Fitting a helical minibinder to phage-derived protein Gp49-like

The site on phage-derived protein Gp49-like, from Chitinophaga, posed a mixed chemical problem. Aromatic side chains on its strands lay beside a helix bearing both hydrophobic and charged groups, so a binder had to cover nonpolar surface while accommodating lysine and arginine. All structures and binding effects described here were computed, not measured, and may be mistaken.

Target: MPVFYTISSVRSDLSRYKKNNSYSNCCNDLCSFFLNKSIDDIFSLPQILYDNGDFRYLKSRLDNSNNGKGKSCGYRLYYYVDREKECVTLLGFYPKVGKYGKPDISKAEEKQMILDYKEELRAGLLVEHSIKKNFVEEVEV

Starting binder, 64 residues: MSKEEKLAELLEQLIKYVFKWPHLYISVQRNPGSADAEEEKKIIPELEALIEKVVEQFEAVEAQ

The two are predicted to dock like this:
């Protein structure tokens, strides 16, 4: 299993989504998406937004197990994959439907997500997680 | 070019700059004083200046 990191906005959003019945399984859905995938499996996923050989910035669609209506009514996940170091950084995560549902993030929102990643990377503020069956766990450094 | 097309172009530039050298920040912190870290120290300010310029342009177009 690769090592996983999050920026602070992802952690805040997950905390908020977990409290809502429409998204209460969101952390399990994230775990299920990555479970049993090697770094090379993850690196090869569609939709590639940027690729510089050893690194990819990706957007993926996930099922929402709370509603069971397929990926169109599930989540969107933005993440960065470092194949050499076998790590994945989660940058953005949001549902498509319900109280916190979004159609698509704007270019301004994506710009801010990317800038937040840069600043948190520089400041050493990324939080490491261990993904195990059905859970995302915070690992203290 | 339309506003949306300008913003898309600037976002592509931002993506390229931010994700071109993500390991630069980590490498400099891990091996301070090495020849590689000294070369990377020169690149980081140039890359950050490019990022700042793209952000300024993005925000100017956004405000139109």
């Amino acid at each position: 299993m690769p090592v996983f990191y999050t920026i602070s906005s992802v952690r805040s959003d997950l905390s908020r989504y977990k409290k809502n019945n429409s998204y209460s399984n969101c952390c399990n859905d994230l775990c299920s998406f990555f479970l049993n995938k090697s770094i090379d499996d993850i690196f090869s996923l569609p939709q590639i937004l940027y690729d510089n050989g050893d690194f990819r910035y990706l957007k993926s669609r996930l099922d929402n197990s709370n509603n069971g209506k397929g990926k169109s009514c599930g989540y969107r996940l933005y993440y960065y994959v470092d194949r050499e170091k076998e790590c994945v950084t989660l940058l953005g995560f949001y549902p498509k439907v319900g109280k916190y549902g979004k159609p698509d993030i704007s270019k301004a929102e994506e710009k801010q997500m990317i800038l937040d990643y840069k600043e948190e990377l520089r400041a050493g503020l990324l939080v490491e997680h261990s993904i195990k069956k059905n859970f995302v766990e915070e690992v203290e450094v | 070019m339309s506003k949306e097309e300008k913003l898309a172009e600037l976002l592509e530039q931002l993506i390229k700059y931010v994700f071109k050298w993500p390991h630069l920040y980590i490498s400099v912190q891990r091996n301070p004083g090495s020849a590689d870290a000294e070369e990377e120290k020169k690149i980081i300010p140039e890359l950050e200046a490019l990022i700042e310029k793209v952000v300024e342009q993005f925000e100017a177009v956004e405000a139109q």

The binder presented two helices to the site. Each round changed the best design so far, called the parent. Changes always name binder residues.

Round 1. Leu14Val/Phe19Asn, in the first helix, was predicted to destabilize the complex greatly. In the parent, Leu14 had rested against target Lys111, Ile114 and Leu115, and Phe19 among target Tyr50, Tyr57, Tyr80, Leu91 and Tyr117. The variant could not be placed reliably. A shorter side chain and a polar amide probably covered these nonpolar surfaces poorly.

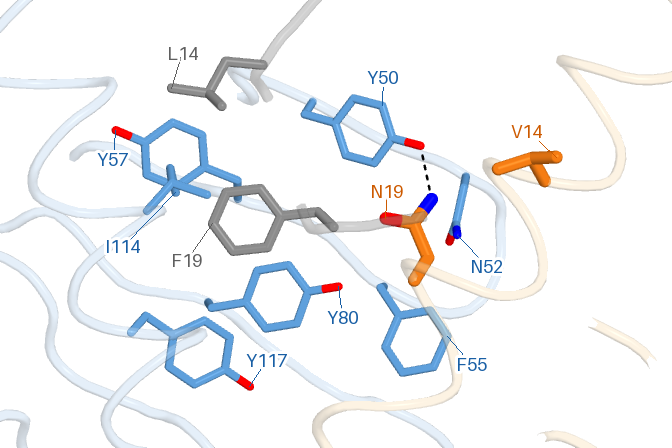
Phe19Asn and Leu14Val, with old side chains in gray, new ones in orange and target residues, including Tyr57, Tyr80 and Ile114, in blue. Dashes in these pictures mark polar contacts in a single prediction; the discussion ignores those that don't recur across predictions.

Round 2. Arg30Asn/Val55Lys was far less likely to bind, by the model. Arg30, in the first helix, had made no lasting contact, whereas Val55, in the second, had lain against target Leu115. No dependable binding geometry emerged, perhaps because lysine brought a charge to that hydrophobic contact.

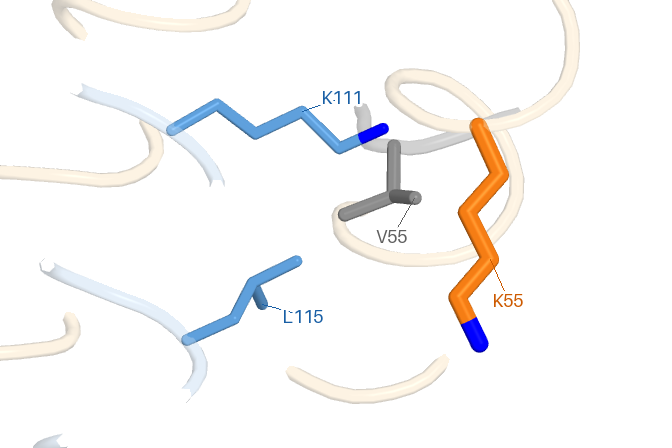
Val55Lys with target Lys111 and Leu115.

Round 3. For Met1Gln/Ala49Glu, the predicted effect was strongly negative, and the variant's position on the target was uncertain. Neither the terminal Met1 nor Ala49 in the second helix had steadily touched the target, so the contacts left this result unexplained.

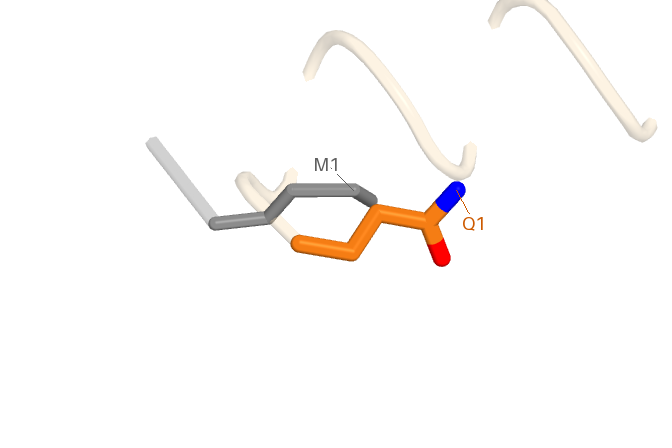
Met1Gln laid onto the parent's pose, with no target residue near enough to draw.

Round 4. Lys20Ser/Glu48Arg was predicted to be highly damaging and gave no trustworthy complex. Lys20, in the first helix, had only grazed target Asn52, but Glu48, in the second, had formed a salt bridge with target Arg122. Reversing that charge plausibly turned attraction into repulsion.

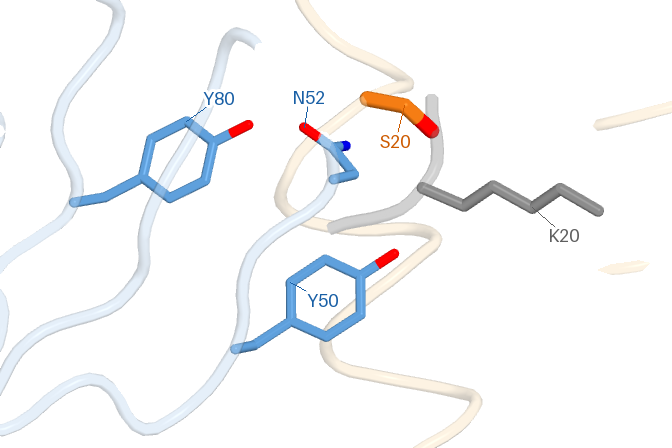
Lys20Ser laid onto the parent's pose, near target Tyr50, Asn52 and Tyr80.

Round 5. Glu4Arg/Leu11Ile, early in the first helix, was predicted to destabilize the complex severely. Glu4 had brushed target Lys107, and Leu11 had nestled against target Lys107, Glu110 and Lys111. With no reliable placement to inspect, both the added positive charge and isoleucine's branching near the backbone remained possible causes. The starting design was still the parent.

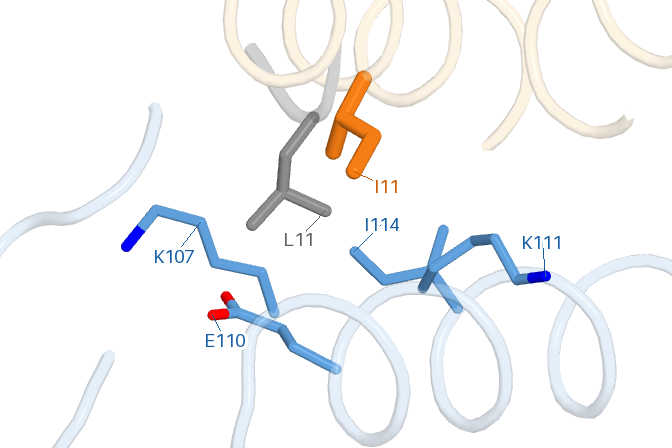
Leu11Ile laid onto the parent's pose, beside target Lys107, Glu110, Lys111 and Ile114.

Round 6. Lys20Leu/Ile26Thr, in the first helix, was predicted to stabilize the complex and became the parent. Ile26 had leaned on target Leu121; threonine kept that contact and also hydrogen-bonded to target Lys85. Leu20 lightly touched target Phe55 instead of Asn52. Binder Trp21 gained target Lys118 and Leu121, although Gln29 lost its hydrogen bond to the target backbone. Threonine's methyl and hydroxyl groups may have suited this partly polar edge, but its contribution was not isolated.

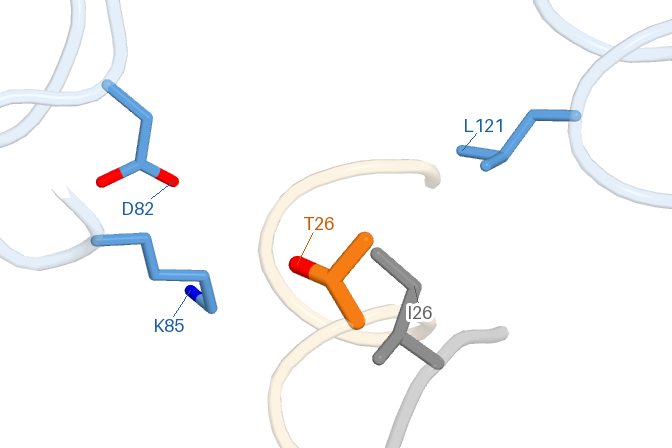
Ile26Thr with target Asp82, Lys85 and Leu121.

Round 7. Leu11Lys/Ile15Pro had a large negative predicted effect. Lys11 formed a salt bridge with target Glu110 but gave up leucine's contact with Lys111. Pro15 still met target Tyr50 and Tyr57, while binder Leu14 lost target Ile114 and Leu115. Proline, which lacks a backbone amide hydrogen, may have distorted the first helix.

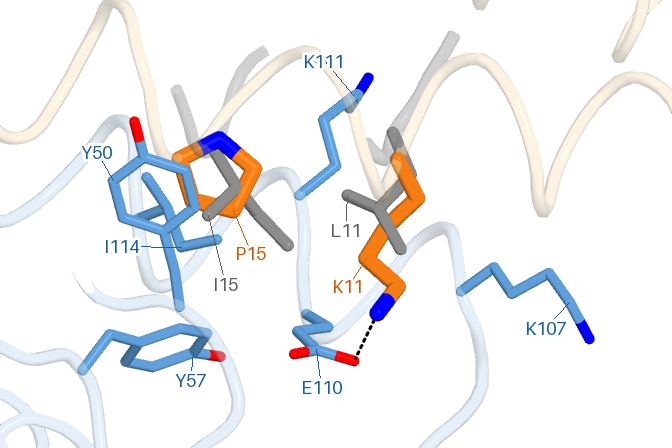
Leu11Lys and Ile15Pro with target Tyr50, Tyr57, Lys107, Glu110 and Lys111.

Round 8. Glu4Gly/Glu59Asp was less likely to bind, by the model. Glycine removed the salt bridge that Glu4 now made with target Lys107, while Asp59, in the second helix, preserved the one with target Lys111. The links from binder Thr26 to target Lys85 and from Glu48 to target Arg122 also disappeared. Lost polar pairing, or glycine's low helix propensity, could account for the decline.

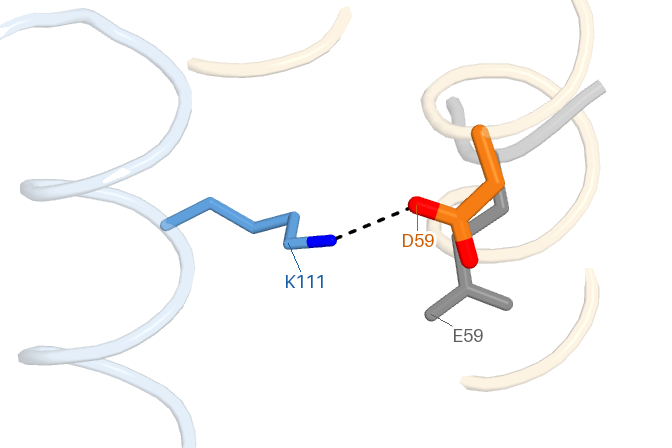
Glu59Asp with target Lys111.

Round 9. Leu11Asn/Val18Trp was predicted to be very damaging. Asn11 hydrogen-bonded to the backbone of target Lys107 but no longer lay against Glu110 or Lys111. In the middle of the first helix, Trp18 extended valine's contact with target Ile114 to Tyr117 and Lys118. Binder Leu14 and Ile51 meanwhile lost target Leu115 and Lys118, respectively, suggesting that the bulky ring displaced its neighbors.

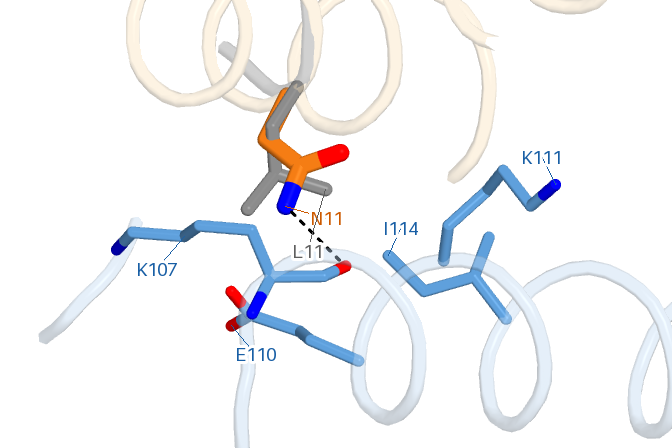
Leu11Asn with target Lys107, Glu110, Lys111 and Ile114.

Round 10. With Leu11Glu/Glu59Lys, the predicted effect was sharply negative. Glu11 still touched target Lys107 but brought a like charge close to Glu110, and Lys59 lost the salt bridge to target Lys111. Both changes appeared electrostatically mismatched, and the round 6 design remained the parent.

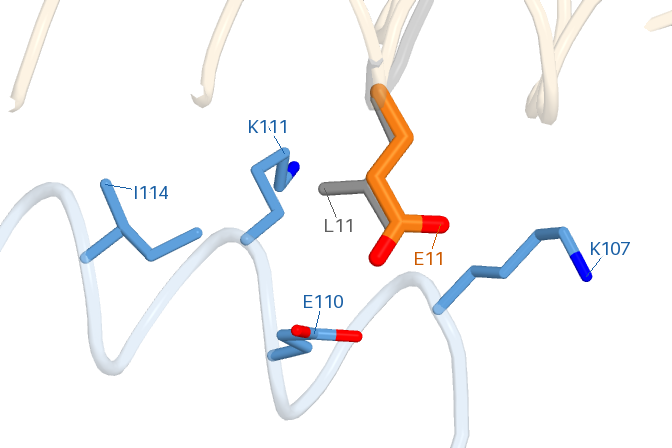
Leu11Glu with target Lys107, Glu110, Lys111 and Ile114.

Round 11. Lys6Arg/Glu48Asp was predicted to be advantageous and was carried forward. Position 6, in the first helix, made no steady contact before or after. Glu48 had paired with target Arg122, whereas Asp48 bridged both Lys118 and Arg122. The shorter side chain may have held its carboxylate better between these cations, though an indirect effect of Arg6 could not be excluded.

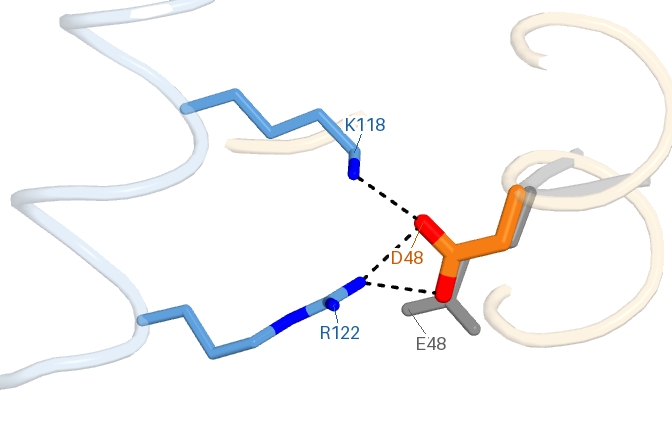
Glu48Asp with target Lys118 and Arg122.

Round 12. Pro22Arg/Phe58Met was predicted to be tolerated, leaving the parent in place. Pro22, in the first helix, had touched target Tyr80 and Tyr117. Arginine added contact with target Leu121, a hydrogen bond to Tyr117 and a salt bridge to Asp82, but approached the like-charged Lys85. In the second helix, Met58 retained target Lys111 while losing phenylalanine's contacts with Lys107 and Ala108. Gains and losses may have canceled.

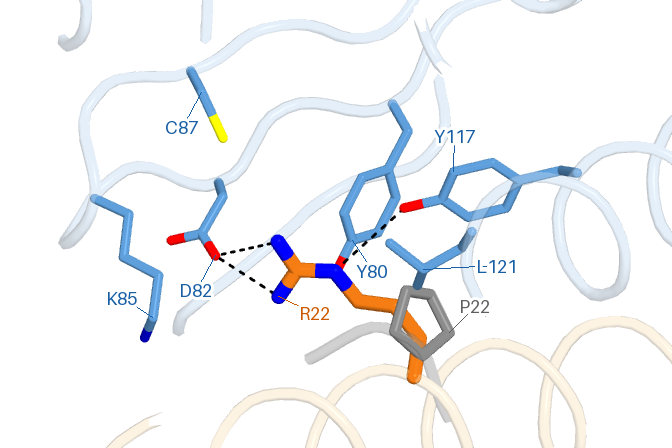
Pro22Arg with target Tyr80, Asp82, Lys85, Tyr117 and Leu121.

Round 13. Leu11Met/Phe58Asp was much less likely to bind, by the model, and had no well-defined placement. The original residues had both covered target Lys107 and Lys111. Since a lysine stem is hydrocarbon, aspartate was probably a poor substitute for the ring despite its complementary charge; flexible methionine at position 11 may also have contributed.

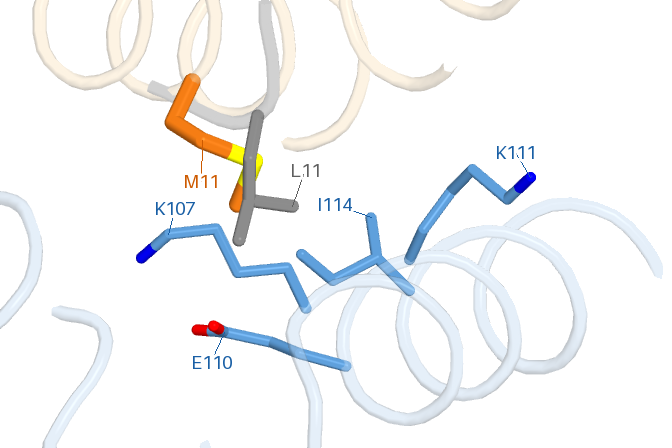
Leu11Met with target Lys107, Glu110, Lys111 and Ile114.

Round 14. Leu11Ala/Asp48Gln was predicted to destabilize the complex substantially. Ala11 scarcely reached target Lys107 and no longer met Glu110 or Lys111. Neutral Gln48 offered a hydrogen bond to target Lys118 in place of the salt bridges to Lys118 and Arg122. Reduced nonpolar coverage and lost charge pairing were both plausible costs.

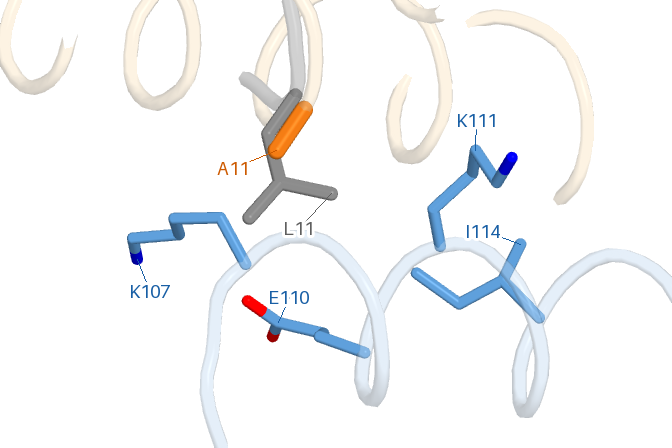
Leu11Ala with target Lys107, Glu110, Lys111 and Ile114.

Round 15. The predicted effect of Tyr25Gln/Glu59Ile was negative. Tyr25, late in the first helix, had rested on target Leu121, while glutamine found no steady partner. Ile59 only skimmed target Lys111 and could not replace the salt bridge. Either loss could have mattered.

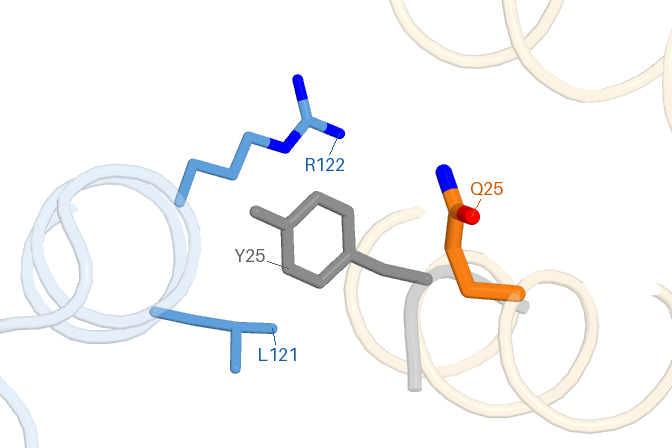
Tyr25Gln with target Leu121 and Arg122.

Round 16. Ile15Leu/Lys16Ile, in the first helix, was predicted to be severely damaging. Leu15 kept target Tyr57 but exchanged Tyr50 for Ile114, and Ile16 touched target Tyr50 as lysine had. Binder Leu14, Leu20 and His23 lost contacts, and Arg30 came near the like-charged target Lys85. The helix may have shifted, although these differences did not clearly explain so large an effect.

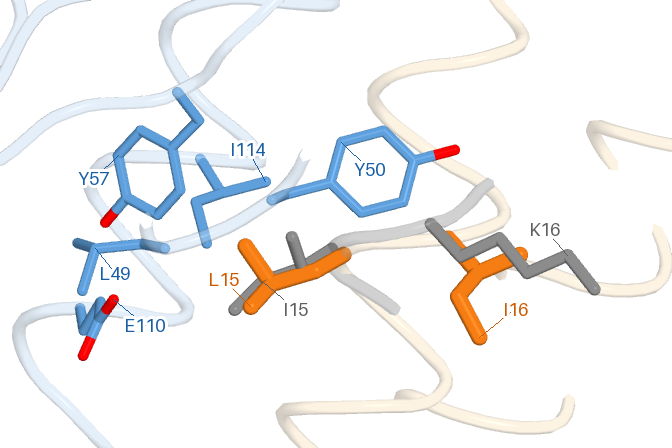
Ile15Leu and Lys16Ile with target Tyr50, Tyr57 and Ile114.

Round 17. Pro22Ala/Glu38Pro had a positive predicted effect and replaced the round 11 design as parent. Ala22 kept target Tyr117 but released Tyr80, while position 38, in the second helix, stayed off the interface. Binder Val18 gained target Lys118 and Tyr25 hydrogen-bonded to the backbone of target Arg122, though Leu14, Phe19 and His23 gave up some interactions. Removing proline may have relaxed the first helix, and adding it near the start of the second may have aided folding.

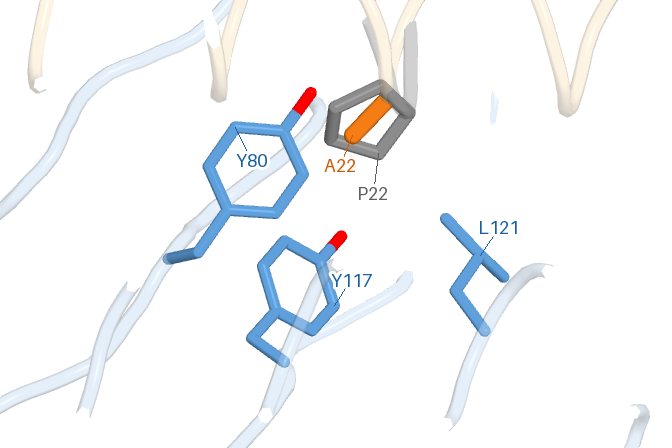
Pro22Ala with target Tyr80, Tyr117 and Leu121.

Round 18. Tyr25Arg/Glu62Asp left predicted binding essentially unchanged, and the parent was retained. Arg25 lost target Leu121 but preserved tyrosine's contact and backbone hydrogen bond with Arg122, which may have sufficed. At the end of the second helix, Glu62 had grazed target Ala108 and Lys111, and Asp62 grazed only Ala108.

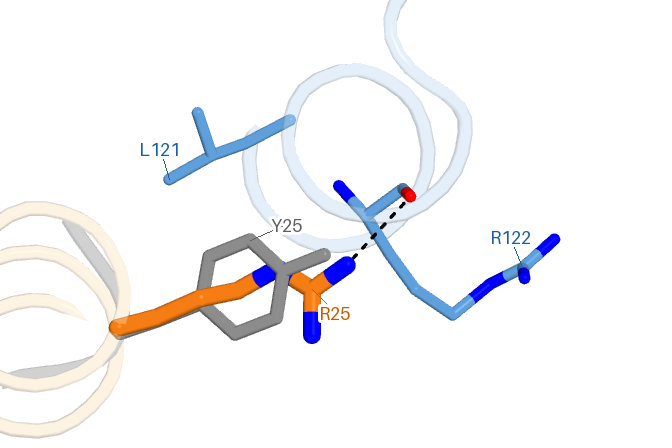
Tyr25Arg with target Leu121 and Arg122.

The best design came from round 17 and carried Lys6Arg/Lys20Leu/Pro22Ala/Ile26Thr/Glu38Pro/Glu48Asp. It was predicted to bind far better than the starting design, with a confidently modeled interface.

Final binder: MSKEERLAELLEQLIKYVFLWAHLYTSVQRNPGSADAPEEKKIIPELDALIEKVVEQFEAVEAQ

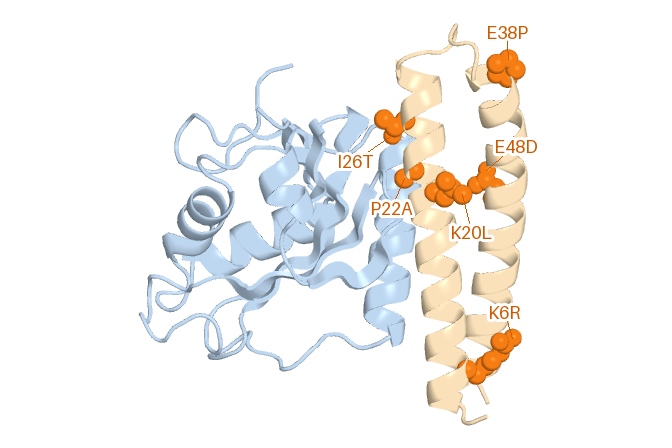
The final complex, with the target in pale blue, the binder in pale orange and side chains that differ from the start as orange spheres.

The predictions favored a nonpolar binder face bordered by complementary polar groups, although paired changes made each position's role an inference. Binder Phe19 filled the patch formed by target Phe55, Tyr57, Tyr80, Leu91, Ile114 and Tyr117, with Ile15 alongside. Binder Leu11, Leu14, Val18, Val55 and Phe58 covered the target helix, including its lysine stems. Leucine appeared especially suited to position 11, since every variant replacing it fared far worse.

Around this core, the model favored acidic binder residues at positions 4, 48 and 59, facing target Lys107, Lys118 with Arg122, and Lys111, respectively. It also favored Leu20 near target Phe55 and a small polar Thr26 beside target Lys85, while positions 22 and 25 each accepted arginine. The predictions argued against reversing or neutralizing the acidic charges, putting polar groups in the nonpolar core, and introducing proline at position 15 or tryptophan at position 18.